Student: The target is the sulfur carrier subunit of molybdopterin synthase from Rhodopirellula. Its site spans strands, loops and a short helical stretch, reaching toward the C-terminal tail.

The target sequence is: MNEPRSIEVLLFAGASEAADGADRVIVQSHENTTASDLMKQLADQYAALAPLAQRSRLAIDQKYVSPSHVIQPGAEVALIPPVSGG

The starting binder, an antibody Fv, is: VH: EVQLVQSGAEVKKPGESLKISCKGSGYSFIYYWLGWVRQMPGKGLEWMGMIFALDSETYYSEKFKVQVTISADKSISTAYLQWSSLKASDTAMYYCARYTAKRQLNFAYWGQGTLVTVSS VL: DIVMTQTPLSLSVTPGQPASISCRSSQSLLGNNGKNFLHWYLQKPGQSPQLLIYEASNRASGVPDRFSGSGSGTDFTLKISRVEAEDVGVYYCMQSLRLQFTFGQGTKVEIK

Modelled complex:
Amino acid sequence: MNEPRSIEVLLFAGASEAADGADRVIVQSHENTTASDLMKQLADQYAALAPLAQRSRLAIDQKYVSPSHVIQPGAEVALIPPVSGG
Amino acid sequence: EVQLVQSGAEVKKPGESLKISCKGSGYSFIYYWLGWVRQMPGKGLEWMGMIFALDSETYYSEKFKVQVTISADKSISTAYLQWSSLKASDTAMYYCARYTAKRQLNFAYWGQGTLVTVSS
Amino acid sequence: DIVMTQTPLSLSVTPGQPASISCRSSQSLLGNNGKNFLHWYLQKPGQSPQLLIYEASNRASGVPDRFSGSGSGTDFTLKISRVEAEDVGVYYCMQSLRLQFTFGQGTKVEIK
Repeated sequence: MNEPRSIEVLLFAGASEAADGADRVIVQSHENTTASDLMKQLADQYAALAPLAQRSRLAIDQKYVSPSHVIQPGAEVALIPPVSGG
Repeated sequence: EVQLVQSGAEVKKPGESLKISCKGSGYSFIYYWLGWVRQMPGKGLEWMGMIFALDSETYYSEKFKVQVTISADKSISTAYLQWSSLKASDTAMYYCARYTAKRQLNFAYWGQGTLVTVSS
Repeated sequence: DIVMTQTPLSLSVTPGQPASISCRSSQSLLGNNGKNFLHWYLQKPGQSPQLLIYEASNRASGVPDRFSGSGSGTDFTLKISRVEAEDVGVYYCMQSLRLQFTFGQGTKVEIK
């Protein structure tokens, strides 16, 4: 089975605001987590971020990735919120 | 500190091409939208469009959509505004502006402006 | 497109007196998160625009407390409690609720 692993997710704009101004959060996850898995884990672990996460995308190492992309150790992970208020 | 430094003033003739630049520093360039705003002489501000340098996703104002091209080179943290064929009516001040990190989609940081003069 | 209409377009104020600028939008600027996506900018003579007020009522960093914003939905107001010489310039409202983003026409504030 996959070993436990913490993943740091950078927050910007409305995502940072929803997390009370934090510029990052720590998501409890595991080895071999995919981008889609991480998004679900983020929404489950941070209720304040869950509504925004549904309208947001993950960037891994400065690129948007497929939902099946496996997040490597040490990868830079950012949550990219929507472009407009509406 | 966040800085947006624009290329210098331009004097051009109708029909010429032009590409002006906006270089961002002091922040993670690819994670912020960067917009372009036109101000014609003696007139107000007009939003032209904006770009997200991570993947070059771009939005245009309908007014400017066919008149200009917005692009970016994320390797040098630079955004561009480009005309293939200038008109005298393109004479204006052009600003680039970035959204603030901790607030939604407002223009908290502005470049110094690039004056473009297109003379007949 | 959301049309932003400012009144007045020009305002001449005695130093130390209050000033008030109205901005109306053709559609509500109240987002699903309960915030109004309406911002105010000042462009001083010869300078780039600078953010004064964001989300209708929040002062940007470094902005004096004589500036205040109010309103919700379609009607917004910027107030300067005591106009100073350094407040001269053109004031713009802007909406960021819907693409494409739009500015008001501007209100020129002068000292008489």

How should I read the comparisons?

Tutor: The structures, and every verdict of stronger, weaker or unchanged binding, are computed rather than measured. Binder residues carry HC or LC for the heavy or light chain, and residues without either belong to the target. Numbering runs sequentially along each chain.

Student: HC Tyr31 lies against the target's Phe12, Glu76, Ala78 and Ile80, and hydrogen-bonds to Glu76. Does HC Y31N make the binder stick better?

Tutor: No, it makes predicted binding much worse, and no reliable complex emerges. Asparagine can form hydrogen bonds, but is probably too short and polar to cover this largely hydrophobic patch.

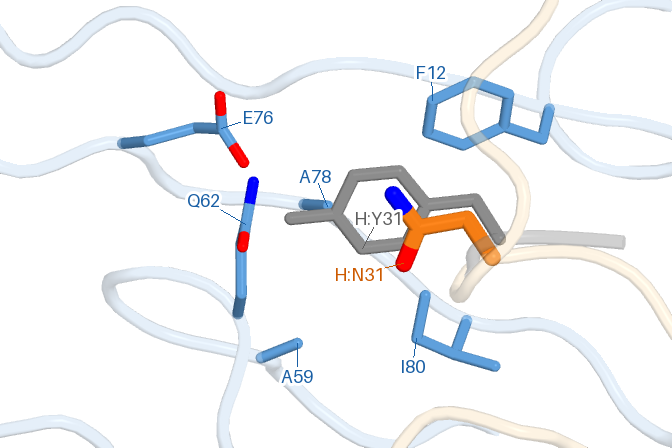
HC Y31N is overlaid near Phe12, Glu76, Ala78 and Ile80, with the old side chain gray, the new one orange and target residues blue. Here and below, any dashes link polar atoms that lie close in one sampled model; the text goes by what most predictions agree on, which may be fewer bonds.

Student: HC Tyr32 contacts Phe12, HC Trp33 meets Val83, HC Ala101 grazes Ala13, and HC Leu105 rests on Ser84. What's HC Y32H + HC W33F + HC A101H + HC L105G likely to do to binding?

Tutor: Likely diminish it greatly. The new contacts are uncertain. Shrinking three contacting side chains may remove useful packing, but no single substitution can be blamed.

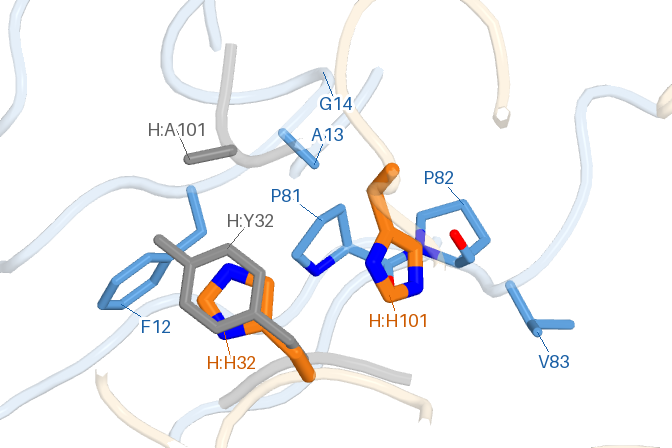
HC A101H and HC Y32H are overlaid near Phe12, Ala13, Pro82 and Val83.

Student: LC Arg98, in CDR-L3, just brushes the terminal Gly86. Is LC R98W an upgrade over the running best?

Tutor: No, it's a large predicted downgrade, with no dependable placement of the binder. That faint contact doesn't explain the loss, though the loop may accommodate a bulky ring poorly.

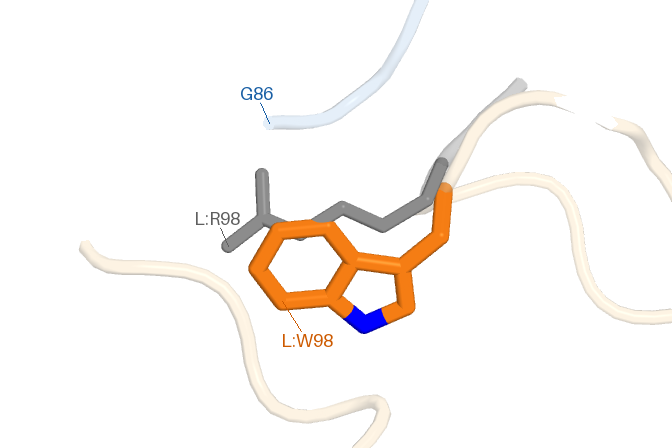
LC R98W is overlaid beside Gly86.

Student: Back at HC Tyr31, on the patch around Phe12 and Glu76, does HC Y31R leave affinity intact?

Tutor: No, predicted affinity drops sharply, and the binding geometry is unresolved. Arginine could in principle pair with Glu76, but like asparagine it lacks the aromatic ring that seems to suit this patch.

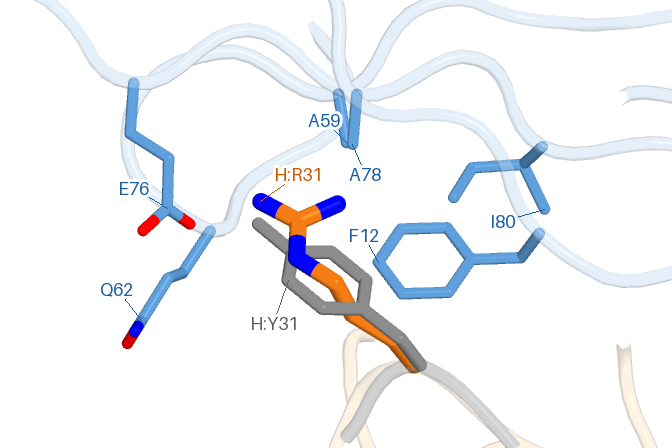
HC Y31R is overlaid near Phe12, Glu76, Ala78 and Ile80.

Student: HC Ile30 touches Gln62, HC Tyr31 covers the Phe12 patch, HC Phe52 meets Ile80, and LC Phe101 meets Ser84. What's the binding verdict on HC I30F + HC Y31N + HC F52V + LC F101L?

Tutor: Unfavorable: much weaker predicted binding, with no trustworthy contacts to read. HC Y31N is damaging alone and may be enough to explain this, so the other three remain unjudged.

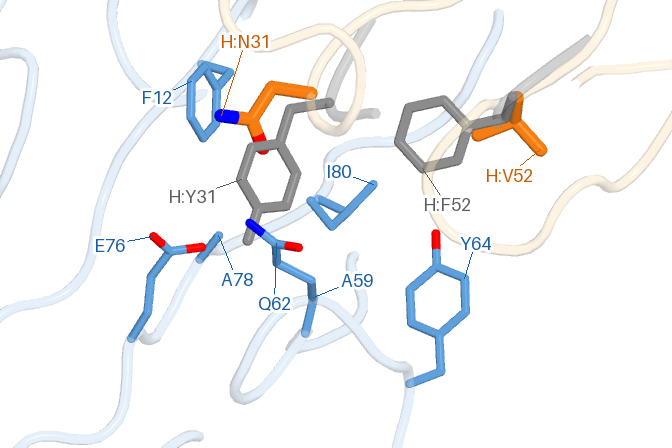
HC Y31N and HC F52V are overlaid near Phe12, Tyr64, Glu76 and Ile80.

Student: Does LC R98L, replacing the arginine that grazes Gly86, make the binder stick better?

Tutor: No, modelled binding is far worse, and the docking is uncertain. Leucine and tryptophan both fare badly here, suggesting that hydrophobicity alone does not serve this position.

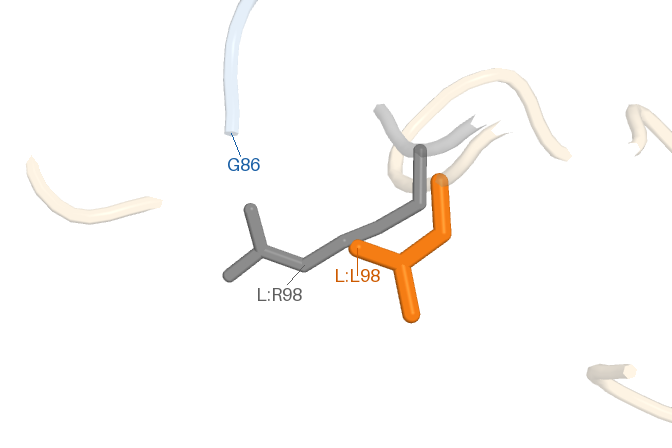
LC R98L is shown beside Gly86.

Student: HC Tyr31 covers its patch, HC Asp55 lies against Tyr64, LC Ser96 shares a backbone hydrogen bond with Gly85, and LC Arg98 skims Gly86. What's HC Y31L + HC D55Q + LC S96H + LC R98H likely to do?

Tutor: Likely diminish binding severely, with no clear bound arrangement. Leucine at HC 31 is hydrophobic but supplies neither ring nor hydroxyl. That is a plausible cause, although the other substitutions may contribute.

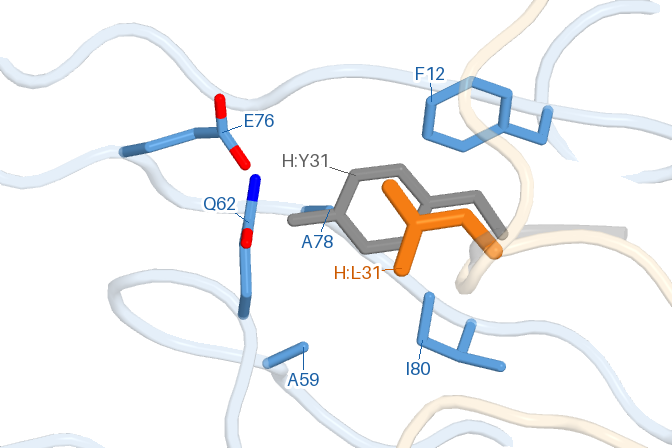
HC Y31L is overlaid near Phe12, Glu76, Ala78 and Ile80.

Student: HC Arg103, in CDR-H3, has no consistent contact with the target. Is HC R103P an upgrade?

Tutor: No, it's a predicted downgrade, and the complex is poorly defined. No lost contact accounts for it. Proline restricts the backbone and removes its amide hydrogen, which might disturb this loop.

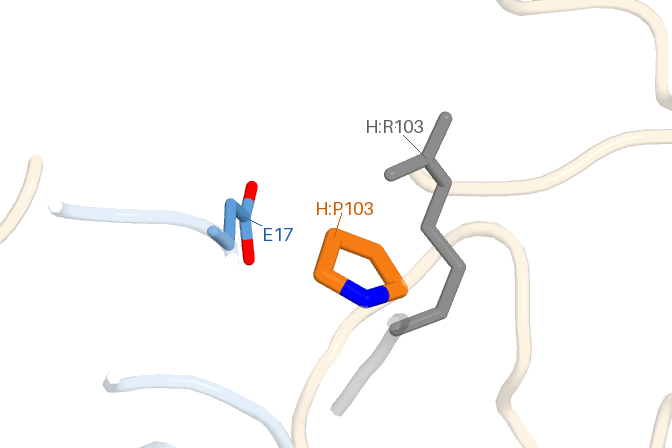
HC R103P is shown near Glu17.

Student: HC Leu54, in CDR-H2, nestles against Gln62 and Tyr64. Is it correct to say that HC L54F outperforms the running best?

Tutor: Incorrect; it is predicted to underperform. The phenylalanine cannot be placed reliably, but its larger, flat ring may fit here less well than branched leucine.

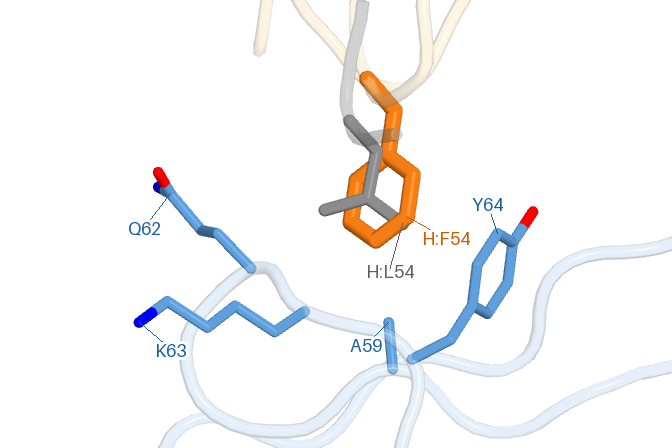
HC L54F is shown with Ala59, Gln62, Lys63 and Tyr64.

Student: Returning to LC Arg98 and its slight touch on Gly86, does LC R98P leave affinity intact?

Tutor: Predicted affinity actually increases, making this the running best. LC Pro98 has no persistent target contact, and packing is lost between LC Leu97 and Gly85 and between LC Phe101 and Ser84, so contacts don't explain the gain. Since leucine and tryptophan also remove the charge, proline's effect on loop shape is a likelier reason.

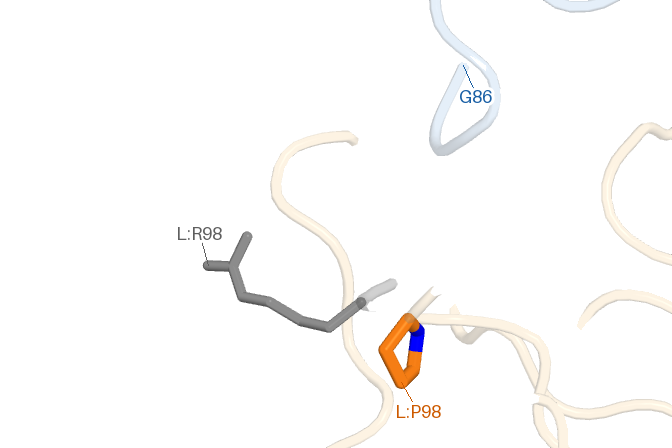
LC R98P is shown beside Gly86.

Student: With LC R98P carried forward, HC Asp55 still rests against Tyr64. What's the verdict on HC D55M?

Tutor: Unfavorable: far weaker computed binding, without a settled complex. A short, charged side chain may suit this part of CDR-H2 better than a long, nonpolar one.

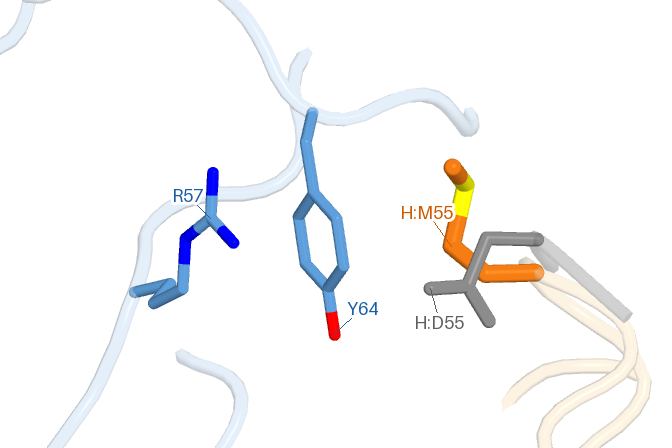
HC D55M is shown with Arg57 and Tyr64.

Student: Does HC D55Y, putting a ring in place of that aspartate beside Tyr64, make the binder stick better?

Tutor: No, it makes predicted binding much worse, and any stacking is unresolved. Both replacements add bulk and remove a negative charge near the target's Arg57, so size, charge or both may matter.

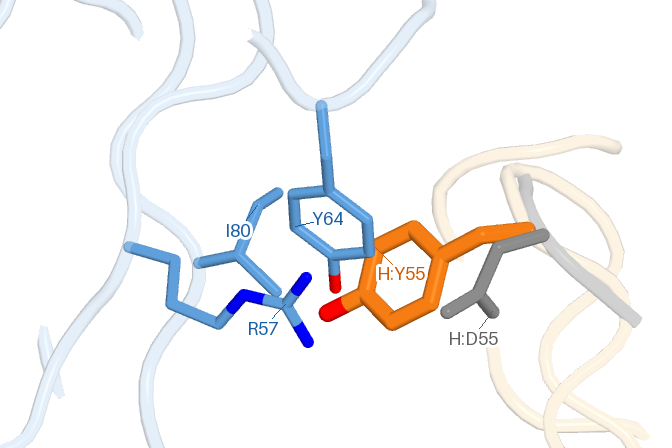
HC D55Y is overlaid near Arg57, Tyr64 and Ile80.

Student: HC Ala101 and HC Gln104 lightly touch Ala13 and Glu17, respectively. LC Gly31 has no regular partner, and LC Phe37 lies on Gly85. What's HC A101H + HC Q104N + LC G31H + LC F37H likely to do?

Tutor: Likely enhance binding, so all four join the running best. HC His101 presses against Pro82 and Val83 and hydrogen-bonds to their backbone, while the backbone of HC Asn104 bonds to Glu17. LC His31 makes no lasting contact, and LC His37 only grazes Ser84. The CDR-H3 contacts may drive the gain, but this step isolates no substitution. HC A101H also appears in an earlier losing set, which shows how little a group's result says about each member.

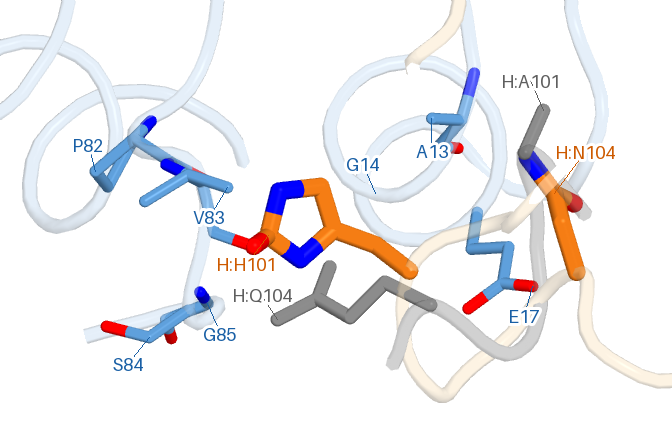
HC A101H and HC Q104N are overlaid near Ala13, Glu17, Pro82 and Val83.

Student: HC Arg103 now leans on Glu17 and hydrogen-bonds to it through its own backbone. Is HC R103N an upgrade?

Tutor: No, it's a sideways move in the predictions, so arginine stays. HC Asn103 hardly reaches Glu17, suggesting that contact is dispensable. Unlike proline, asparagine may leave the loop's backbone free to keep a suitable shape.

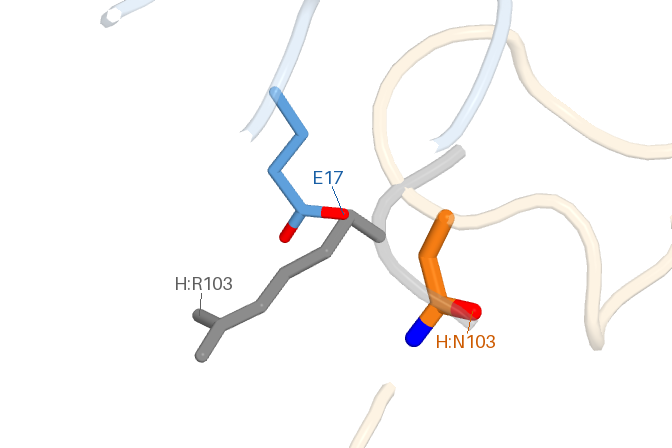
HC R103N is shown near Glu17.

Student: HC Phe52 sits against Ile80. Is it correct that HC F52M outperforms the running best?

Tutor: Incorrect; it underperforms in the modelling. HC Met52 makes only glancing contact with Ile80, and the binder shifts. A flexible chain probably supports this hydrophobic contact less well than a broad, rigid ring.

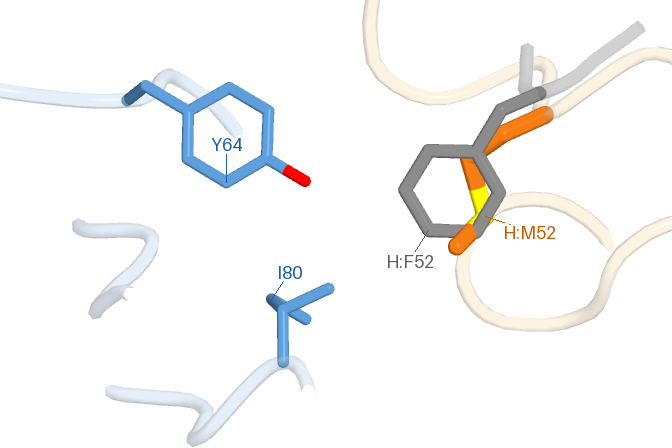
HC F52M is shown with Tyr64 and Ile80.

Student: HC Tyr99, at the start of CDR-H3, has no stable contact with the target. Does HC Y99G leave affinity intact?

Tutor: Computed affinity actually rises, and this becomes the running best. HC Gly99 has no stable contact either, but the binder repositions. HC His101 gains a hydrogen bond to the Leu11 backbone and packing against Phe12, HC Tyr31 gains packing against Glu76, and HC Ser28 leaves Phe12. Removing the ring may give CDR-H3 room or flexibility to settle differently.

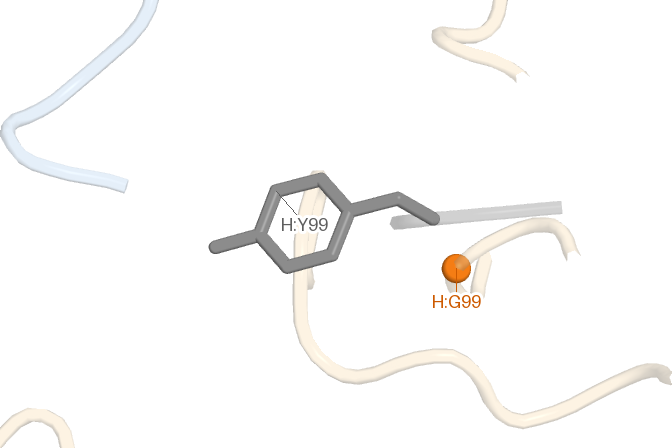
HC Y99G is shown as an overlay, with no target residue close enough to draw.

Student: HC Tyr31 still covers the Phe12 patch and bonds to Glu76, and HC Trp33 meets Val83. LC Ser96 and LC Pro98 have no firm contacts. What's the verdict on HC Y31N + HC W33Y + LC S96R + LC P98L?

Tutor: Unfavorable: much weaker predicted binding, and no credible bound structure. This step removes a tyrosine and a proline that single substitutions favor, so both losses are suspects, though their shares cannot be separated from the rest.

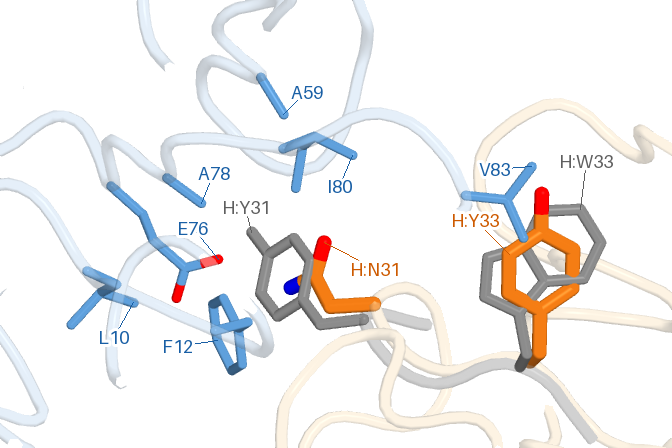
HC Y31N and HC W33Y are overlaid near Phe12, Glu76, Ile80 and Val83.

Student: HC His101 bonds to the Leu11 backbone, rests on Phe12 and shares a backbone hydrogen bond with Ala13. Does HC H101F make the binder stick better?

Tutor: No, predicted binding is far worse. HC Phe101 contacts Phe12 and Ala13 and makes backbone bonds with Ala13 and Gly14, while LC His31 picks up Gly86. But phenylalanine cannot make histidine's side-chain bond to Leu11. That may leave a backbone group covered and unpartnered, a cost the added contacts apparently don't repay.

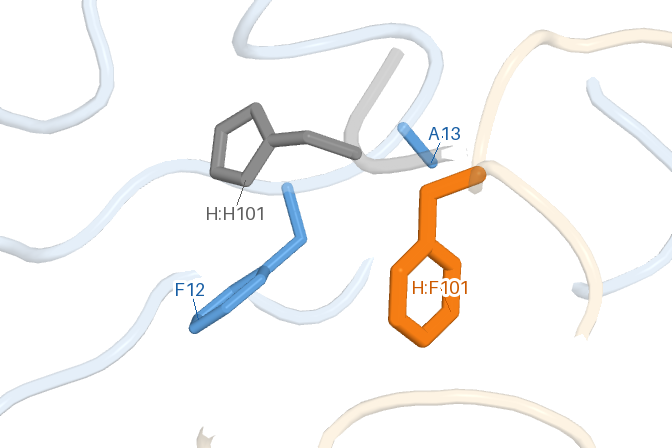
HC H101F is overlaid near Phe12 and Ala13.

Student: Which design comes out best overall?

Tutor: The one carrying HC Y99G + HC A101H + HC Q104N + LC G31H + LC F37H + LC R98P. It is predicted to bind far better than the start, with a confidently modelled interface.

Its sequence is: VH: EVQLVQSGAEVKKPGESLKISCKGSGYSFIYYWLGWVRQMPGKGLEWMGMIFALDSETYYSEKFKVQVTISADKSISTAYLQWSSLKASDTAMYYCARGTHKRNLNFAYWGQGTLVTVSS VL: DIVMTQTPLSLSVTPGQPASISCRSSQSLLHNNGKNHLHWYLQKPGQSPQLLIYEASNRASGVPDRFSGSGSGTDFTLKISRVEAEDVGVYYCMQSLPLQFTFGQGTKVEIK

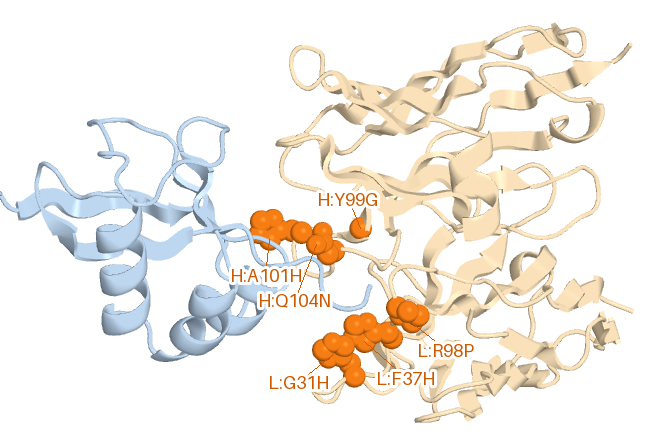
The whole final complex shows the target in pale blue and the binder in pale orange, with side chains that differ from the start as orange spheres.

Student: What does this target want from a binder?

Tutor: The predictions favor an interface carried mainly by the heavy chain, with rings that both pack and hydrogen-bond. HC Tyr31 covers Phe12, Ala78 and Ile80 while bonding to Glu76, and HC His101 meets Phe12 while bonding to the Leu11 backbone. In CDR-H2 they favor aromatic HC Phe52 against Ile80, with branched HC Leu54 and short, acidic HC Asp55 beside Tyr64.

HC Trp33, HC Tyr59, HC Leu105 and LC Leu99 gather around Val83, though none is tested alone. HC Arg103 and LC Lys35 form salt bridges with Glu17, although asparagine does about as well at HC 103 in an earlier background.

Away from direct contact, the predictions favor glycine at HC 99 and proline at LC 98, probably for loop shape. They argue against tryptophan or leucine at LC 98, proline at HC 103, extra bulk at HC 54 or HC 55, losing the ring at HC 31 or HC 52, and trading the polar ring at HC 101 for a purely hydrophobic one.